How does a small protein grip a surface made mostly of loops, where charged side chains, greasy patches and exposed backbone lie side by side? That is the problem posed by this site on an oxidoreductase molybdopterin-binding domain-containing protein from Planctomycetaceae.

Target sequence: MMTKLEITWKNYDSKILDHNQLTQLPADFHISDISKMISGRQGSGLKFRRLLESLKPDGTAIEKISLQASHDKFEKSIQWQLIPEEAVLVYEINGEEIPVEQGGPCRLYVPGTVVCGLAELDNCVNVKHLDRIDVELATV

Starting minibinder, 71 residues: NRIRLDGMTIDRAEEDENGRFTILFADGDDPQDEAILREQLPDYEIRKVEEDGRPYFEVTVPREVFEQILQ

Predicted structure:
Amino acid sequence: MMTKLEITWKNYDSKILDHNQLTQLPADFHISDISKMISGRQGSGLKFRRLLESLKPDGTAIEKISLQASHDKFEKSIQWQLIPEEAVLVYEINGEEIPVEQGGPCRLYVPGTVVCGLAELDNCVNVKHLDRIDVELATV
Amino acid sequence: NRIRLDGMTIDRAEEDENGRFTILFADGDDPQDEAILREQLPDYEIRKVEEDGRPYFEVTVPREVFEQILQ
């Protein structure tokens, strides 16, 4: 299955990124071996905050995001300021696109979170099958 | 050795009458998660359970181990 990650912005055109587009982002966006940041995990990822800040429409600020996995009808909303710089969007395992049975198309890893349901930033943000991010931009 | 379960989703954790914590990890059919749990918690039984059609890993640990998991 081909990797597709849809990012939507209220009142702006959506972006759909495939595996090739993710791999071609500048090298300083990438973490080629996430095991150095997230013990026991294999794969290649992107610095999550850097990715979304680079893609947001000019002159806007991100307020809140909704992380969605259509495969599971899953949704988790969280204020942007709570997402740490260490958050990693994983798009590749063993040099290949992530198949659905291994949590594809993408996986989000956020270290240092608490039990799901106990805080806004909790380990429910460690989303598997992540395929859609709805972004709420700050009202000006 | 420090317990490293980064990137896993803990659905819930409940303390029993003996002060032990039963933890349900989401996505109990994920082989990478299973391998990590078995490596990091080698002294504890990892049970695969299902709830409302969704698979979980269930592990019961003492309080000090639970606190290490949350660090």

All structures and binding effects here come from computer models, not measurements. Each mutant makes one or more swaps in the binder and is compared with the reference, the best design so far.

The starting design has no reliable pose, so its contacts are unknown. What does T9R + Q32E, in a loop and the first helix respectively, do?

Prediction: The mutant comes out ahead and becomes the reference. Arg9 lies against target Cys124 and Asn126, while Glu32 forms salt bridges with target Arg41 and Arg107. Charge pairing plausibly helps settle the pose, though either swap could be responsible.

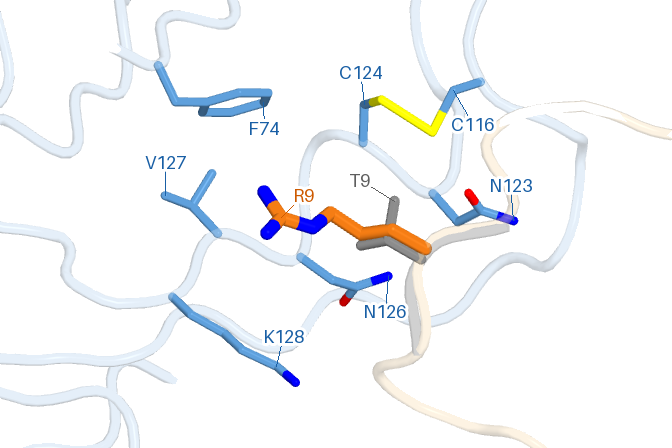
T9R near target Cys124 and Asn126, with the old side chain gray, the new one orange and target residues blue. Each close-up shows one of several predicted models, with close polar atoms joined by dashes; a bond that most other predictions lack is treated as absent in the text.

Binder Asp6, in a loop, makes a backbone hydrogen bond to target Arg41, and helical Ile36 rests on target Gly40 and Arg41. How does D6W + I36F fare?

Prediction: The pair is predicted to boost binding greatly and is carried forward. Trp6 keeps the backbone bond and spreads across target Met37, Ile38, Glu86, Tyr109, Val110 and Pro111, while Phe36 adds target Ile38. Binder Arg4 and Gly7 gain contacts, although Glu32 lets go of target Arg41. Burying a largely nonpolar patch probably drives the gain.

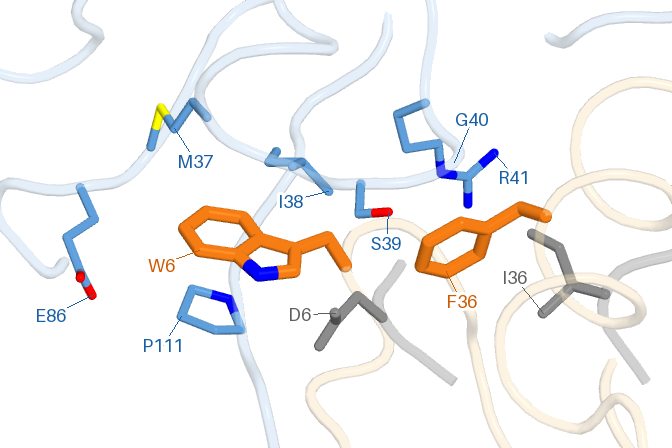
D6W + I36F with target Met37 through Arg41, Glu86 and Pro111.

The backbone of binder Gly7 hydrogen-bonds to target Arg107 and Asn126, and Gln40, in the first helix, bonds to the backbone of target Ser39. What follows from G7Q + Q40L?

Prediction: This mutant falls far behind, with no dependable pose. The loop may lack room for a side chain at position 7, and leucine cannot make glutamine's hydrogen bond.

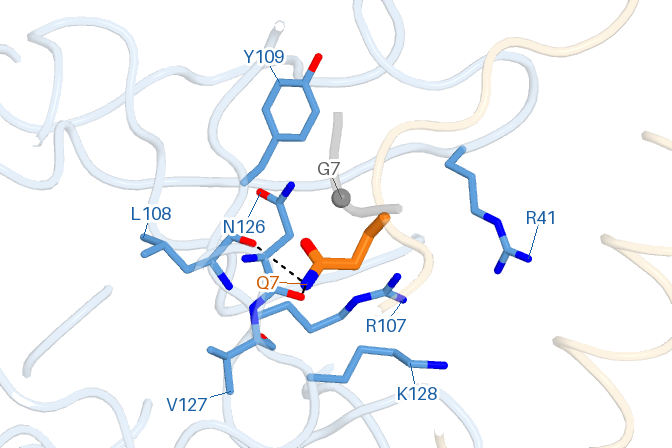
G7Q beside target Arg107, Tyr109 and Asn126.

Binder Trp6 covers the nonpolar patch, while loop residue Asp30 touches target Gln102 and pairs with target Arg107 and Lys128. What about W6L + D30H?

Prediction: Modelled binding diminishes sharply, and the binder cannot be placed with confidence. Leucine offers less surface and histidine lacks the negative charge, so either could be to blame.

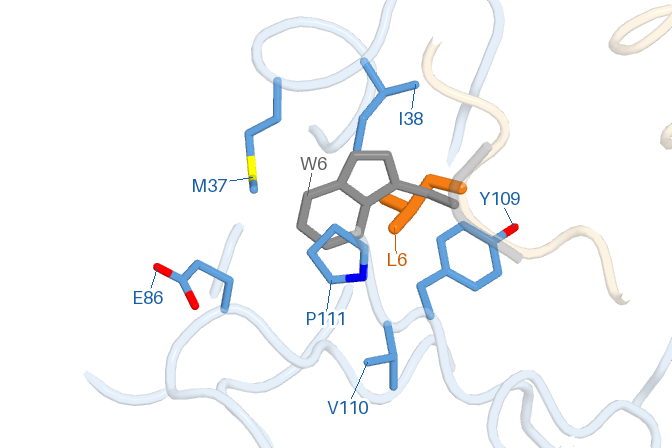
W6L among target Met37, Ile38, Tyr109 and Pro111.

Glu39, in the binder's first helix, hydrogen-bonds to target Ser39 and leans on target Gly40. Does shortening it with E39D matter?

Prediction: The mutant comes out about level and is not adopted. Asp39 preserves both contacts and adds a bond to the backbone of target Gly40, suggesting that either acid suits this spot.

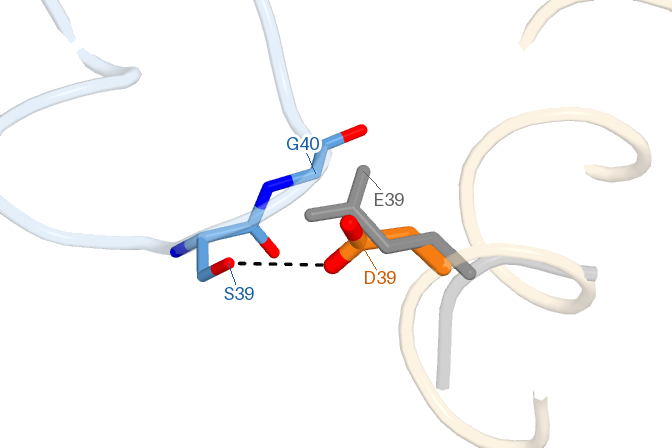
E39D next to target Ser39 and Gly40.

Binder Gly7 holds target Arg107 and Asn126 through its backbone, whereas Ile69, in the second helix, only grazes target Thr113. Where does G7Y + I69R land?

Prediction: It lands far behind, without a settled pose. A second mutant lacking Gly7 strengthens the suspicion that glycine's small size or flexibility matters, but neither isolates that swap.

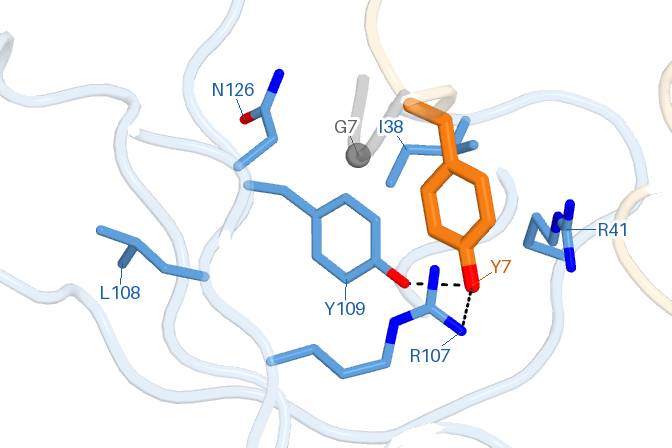
G7Y near target Arg41, Arg107 and Asn126.

Binder Met8 makes a backbone hydrogen bond from its loop to target Asn126, and Phe36 sits against target Ile38, Gly40 and Arg41. What is the effect of M8K + F36Y?

Prediction: The swaps are predicted to diminish binding greatly, leaving no trustworthy pose. A new charge near a basic surface or a partly buried hydroxyl could be costly.

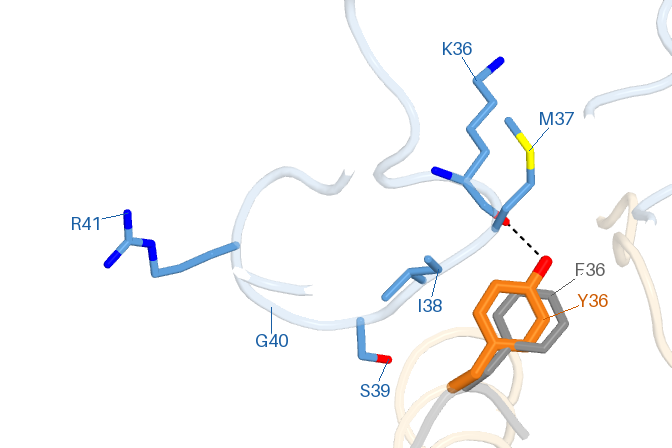
F36Y alongside target Ile38, Gly40 and Arg41.

What happens when M8N alone changes the binder residue whose backbone bonds to target Asn126?

Prediction: The mutant comes out far behind and has no clear pose. The contacts do not explain this, since asparagine offers the same backbone groups. Methionine may instead help shape the binder's loop.

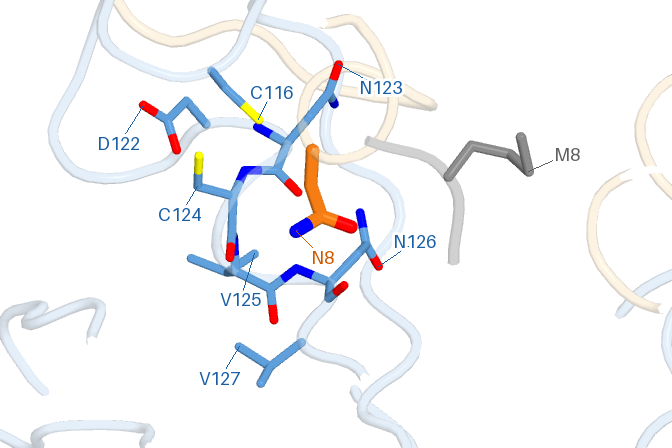
M8N laid onto the earlier design's pose, near target Cys124 and Asn126.

In the same binder loop, Arg4 pairs with target Glu86 and touches target Pro111. Ile10 meets target Val115 and Asn123 and bonds backbone to backbone with target Cys116. How does R4G + I10V compare?

Prediction: It trails the reference by a wide margin. Val10 retains isoleucine's contacts and adds a backbone bond to target Asn123, but Gly4 makes no lasting contact. Binder Gly7 also loses target Arg107, and binder Asp30 and Pro31 slip off target Gln102. Removing the arginine is the likelier cause.

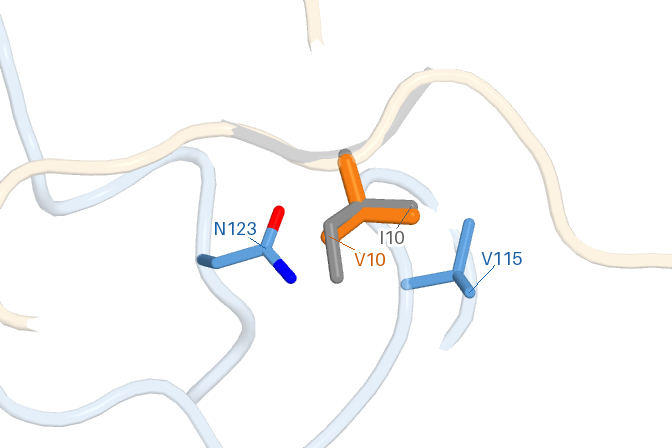
I10V with target Val115 and Asn123.

Ala26, on the binder's second strand, has no regular contact with the target. What does A26F change?

Prediction: This swap is predicted to boost binding and joins the reference. Phe26 reaches target Cys116, probably covering surface that alanine is too short to bury. Binder Glu32 regains its salt bridge with target Arg41, and binder Gln71 gains a backbone bond with target Thr113.

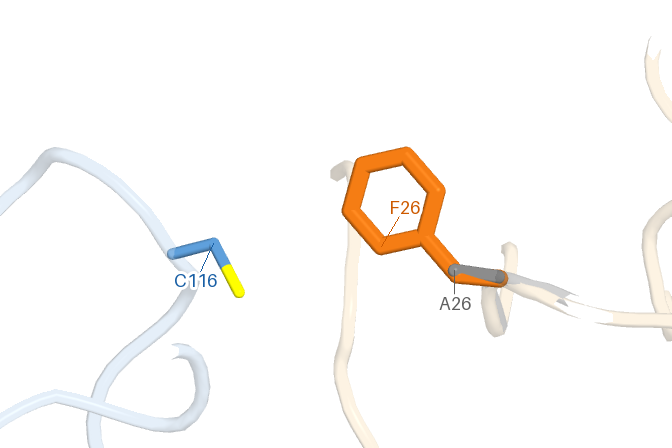
A26F beside target Cys116.

Binder Phe26 now rests on target Cys116, and Leu70, in the tail, lies along target Thr113, Val114 and Val115. What comes of F26L + L70E?

Prediction: The mutant comes out behind. Leu26 only brushes target Cys116, Glu70 finds no stable partner, and Gln71 loses its backbone bond. Shorter reach at one position and a charge facing valines at the other may both contribute.

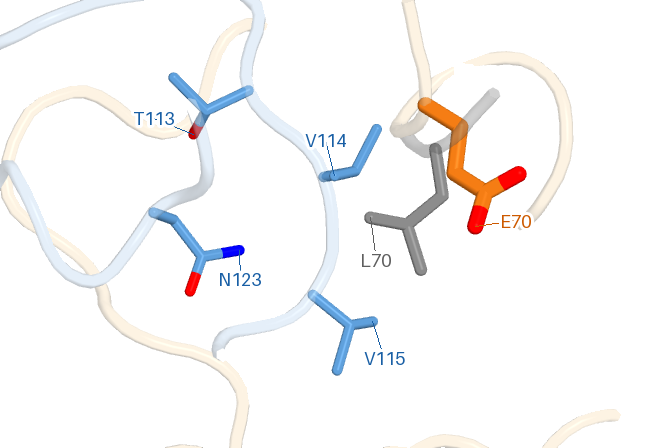
L70E near target Thr113, Val114 and Val115.

Binder Gln40 bonds to the backbone of target Ser39, while Leu70 covers target Thr113 through Val115. How does Q40S + L70I turn out?

Prediction: Computed binding diminishes. Ser40 makes no persistent contact, Ile70 merely skims the same stretch, and Gln71 again loses its bond. Serine seems too short, and isoleucine's branch near the backbone may fit poorly despite its similar greasiness.

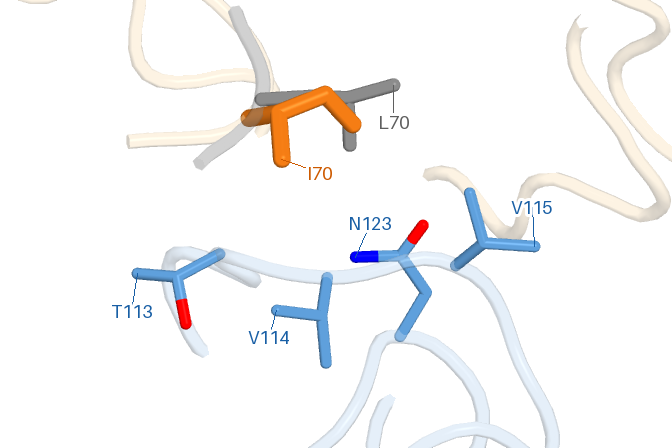
L70I with target Thr113, Val114 and Val115.

Binder Arg2, in a loop, scarcely reaches target Thr113, while Asp30 forms salt bridges with target Arg107 and Lys128. What should we expect of R2W + D30N?

Prediction: It comes out far behind. Trp2 holds no contact, and Asn30 touches and hydrogen-bonds to target Gln102 but forms neither salt bridge. Binder Glu39 and Leu70 also shed contacts. Because asparagine is close to aspartate in shape, the missing charge is a plausible cause, though R2W may contribute.

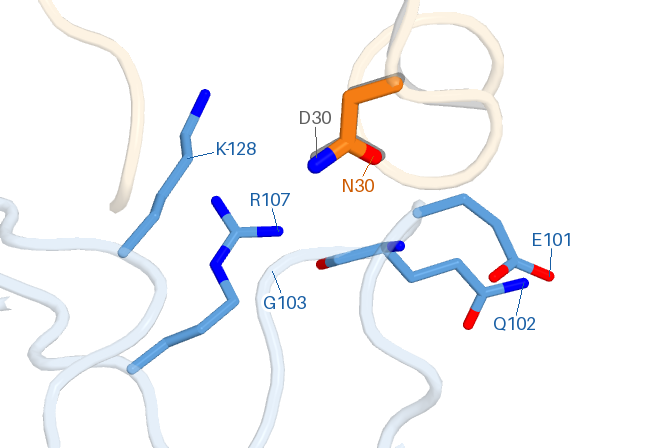
D30N among target Gln102, Arg107 and Lys128.

With binder Trp6 on the nonpolar patch and Met8 bonded through its backbone to target Asn126, what does W6E + M8D do?

Prediction: The pair is predicted to diminish binding steeply, and no convincing pose emerges. Burying a carboxylate in place of tryptophan is probably expensive, and aspartate may disturb the loop, as suspected for asparagine at position 8.

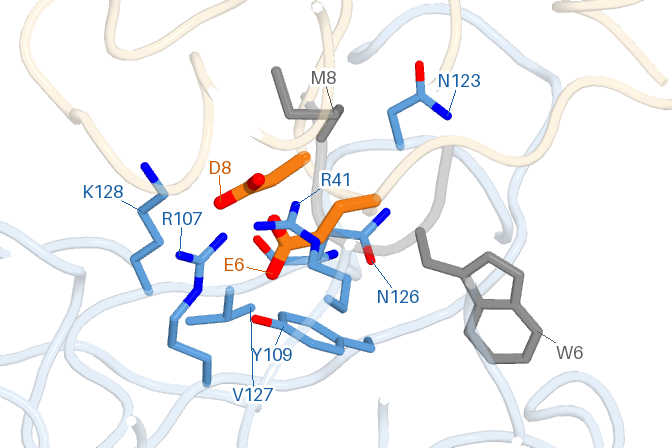
W6E + M8D laid onto the earlier design's pose, near target Arg41, Tyr109 and Asn126.

Binder Asp27, in a loop, lies against target Lys128 and forms a salt bridge with it. Does the extra methylene of D27E make a difference?

Prediction: The mutant ends up far behind. Glu27 hardly meets the lysine and the salt bridge disappears, while binder Pro31 and Leu70 lose contacts too. The charge is unchanged, so its placement appears to be what counts.

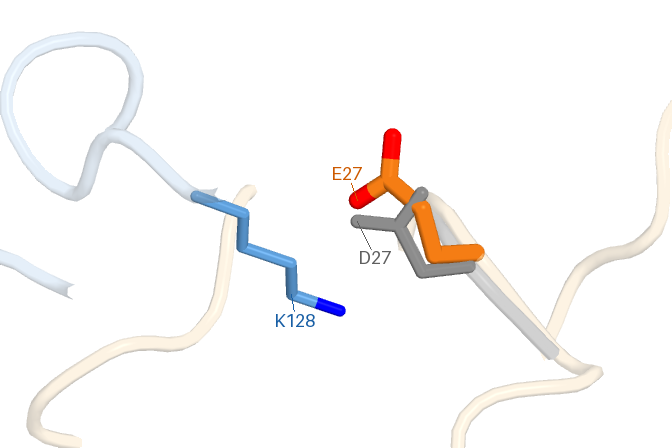
D27E next to target Lys128.

Binder Trp6 spans the patch that includes target Met37 and Pro111, and Glu39 hydrogen-bonds to target Ser39. How does W6M + E39N fare?

Prediction: Expected binding diminishes greatly. Met6 keeps much of the patch but misses target Met37 and Glu86, Asn39 loses the serine bond, and the binder's tail loosens. A flexible chain may be a poor substitute for a broad ring, although the swaps are not separated.

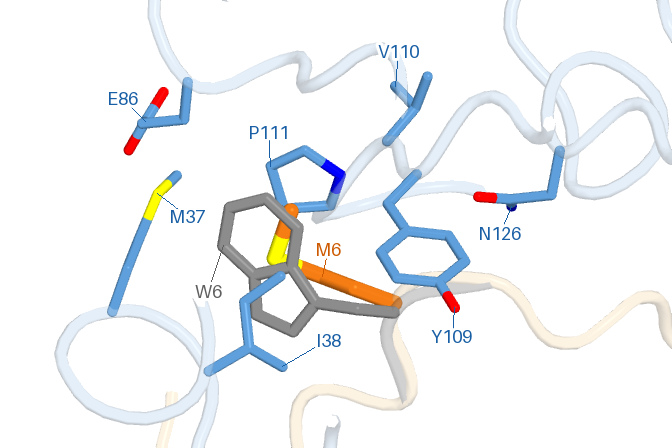
W6M among target Met37, Ile38, Glu86, Tyr109 and Pro111.

The best design overall carries D6W + T9R + A26F + Q32E + I36F. It comes out far ahead of the start in the prediction, with a confidently modelled interface.

Final sequence: NRIRLWGMRIDRAEEDENGRFTILFFDGDDPEDEAFLREQLPDYEIRKVEEDGRPYFEVTVPREVFEQILQ

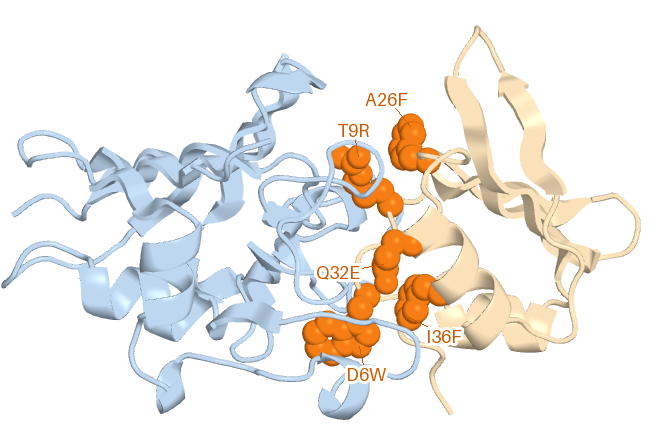
The final complex, with the target pale blue, the binder pale orange and side chains that differ from the start as orange spheres.

The predictions favor a binder loop that lays Trp6 over the target's nonpolar patch, with Arg4 paired to target Glu86 and Arg9 against target Cys124. Binder Gly7, Met8 and Ile10 supply backbone hydrogen bonds. The target's basic cluster of Arg41, Arg107 and Lys128 is best met by acids, namely binder Asp27, Asp30, Glu32 and Asp33. Around these, the models prefer binder Phe26 on target Cys116, Phe36 on target Gly40 and Arg41, and Leu70 along target Thr113 through Val115. Binder Gln40 and either acid at position 39 serve target Ser39.

The clearest things to avoid are asparagine at binder position 8 and a longer acid at 27. Paired swaps also argue, less directly, against replacing Arg4, Trp6, Gly7 or Leu70, or neutralizing Asp30. In these models, a side chain needs suitable reach and shape as well as suitable chemistry.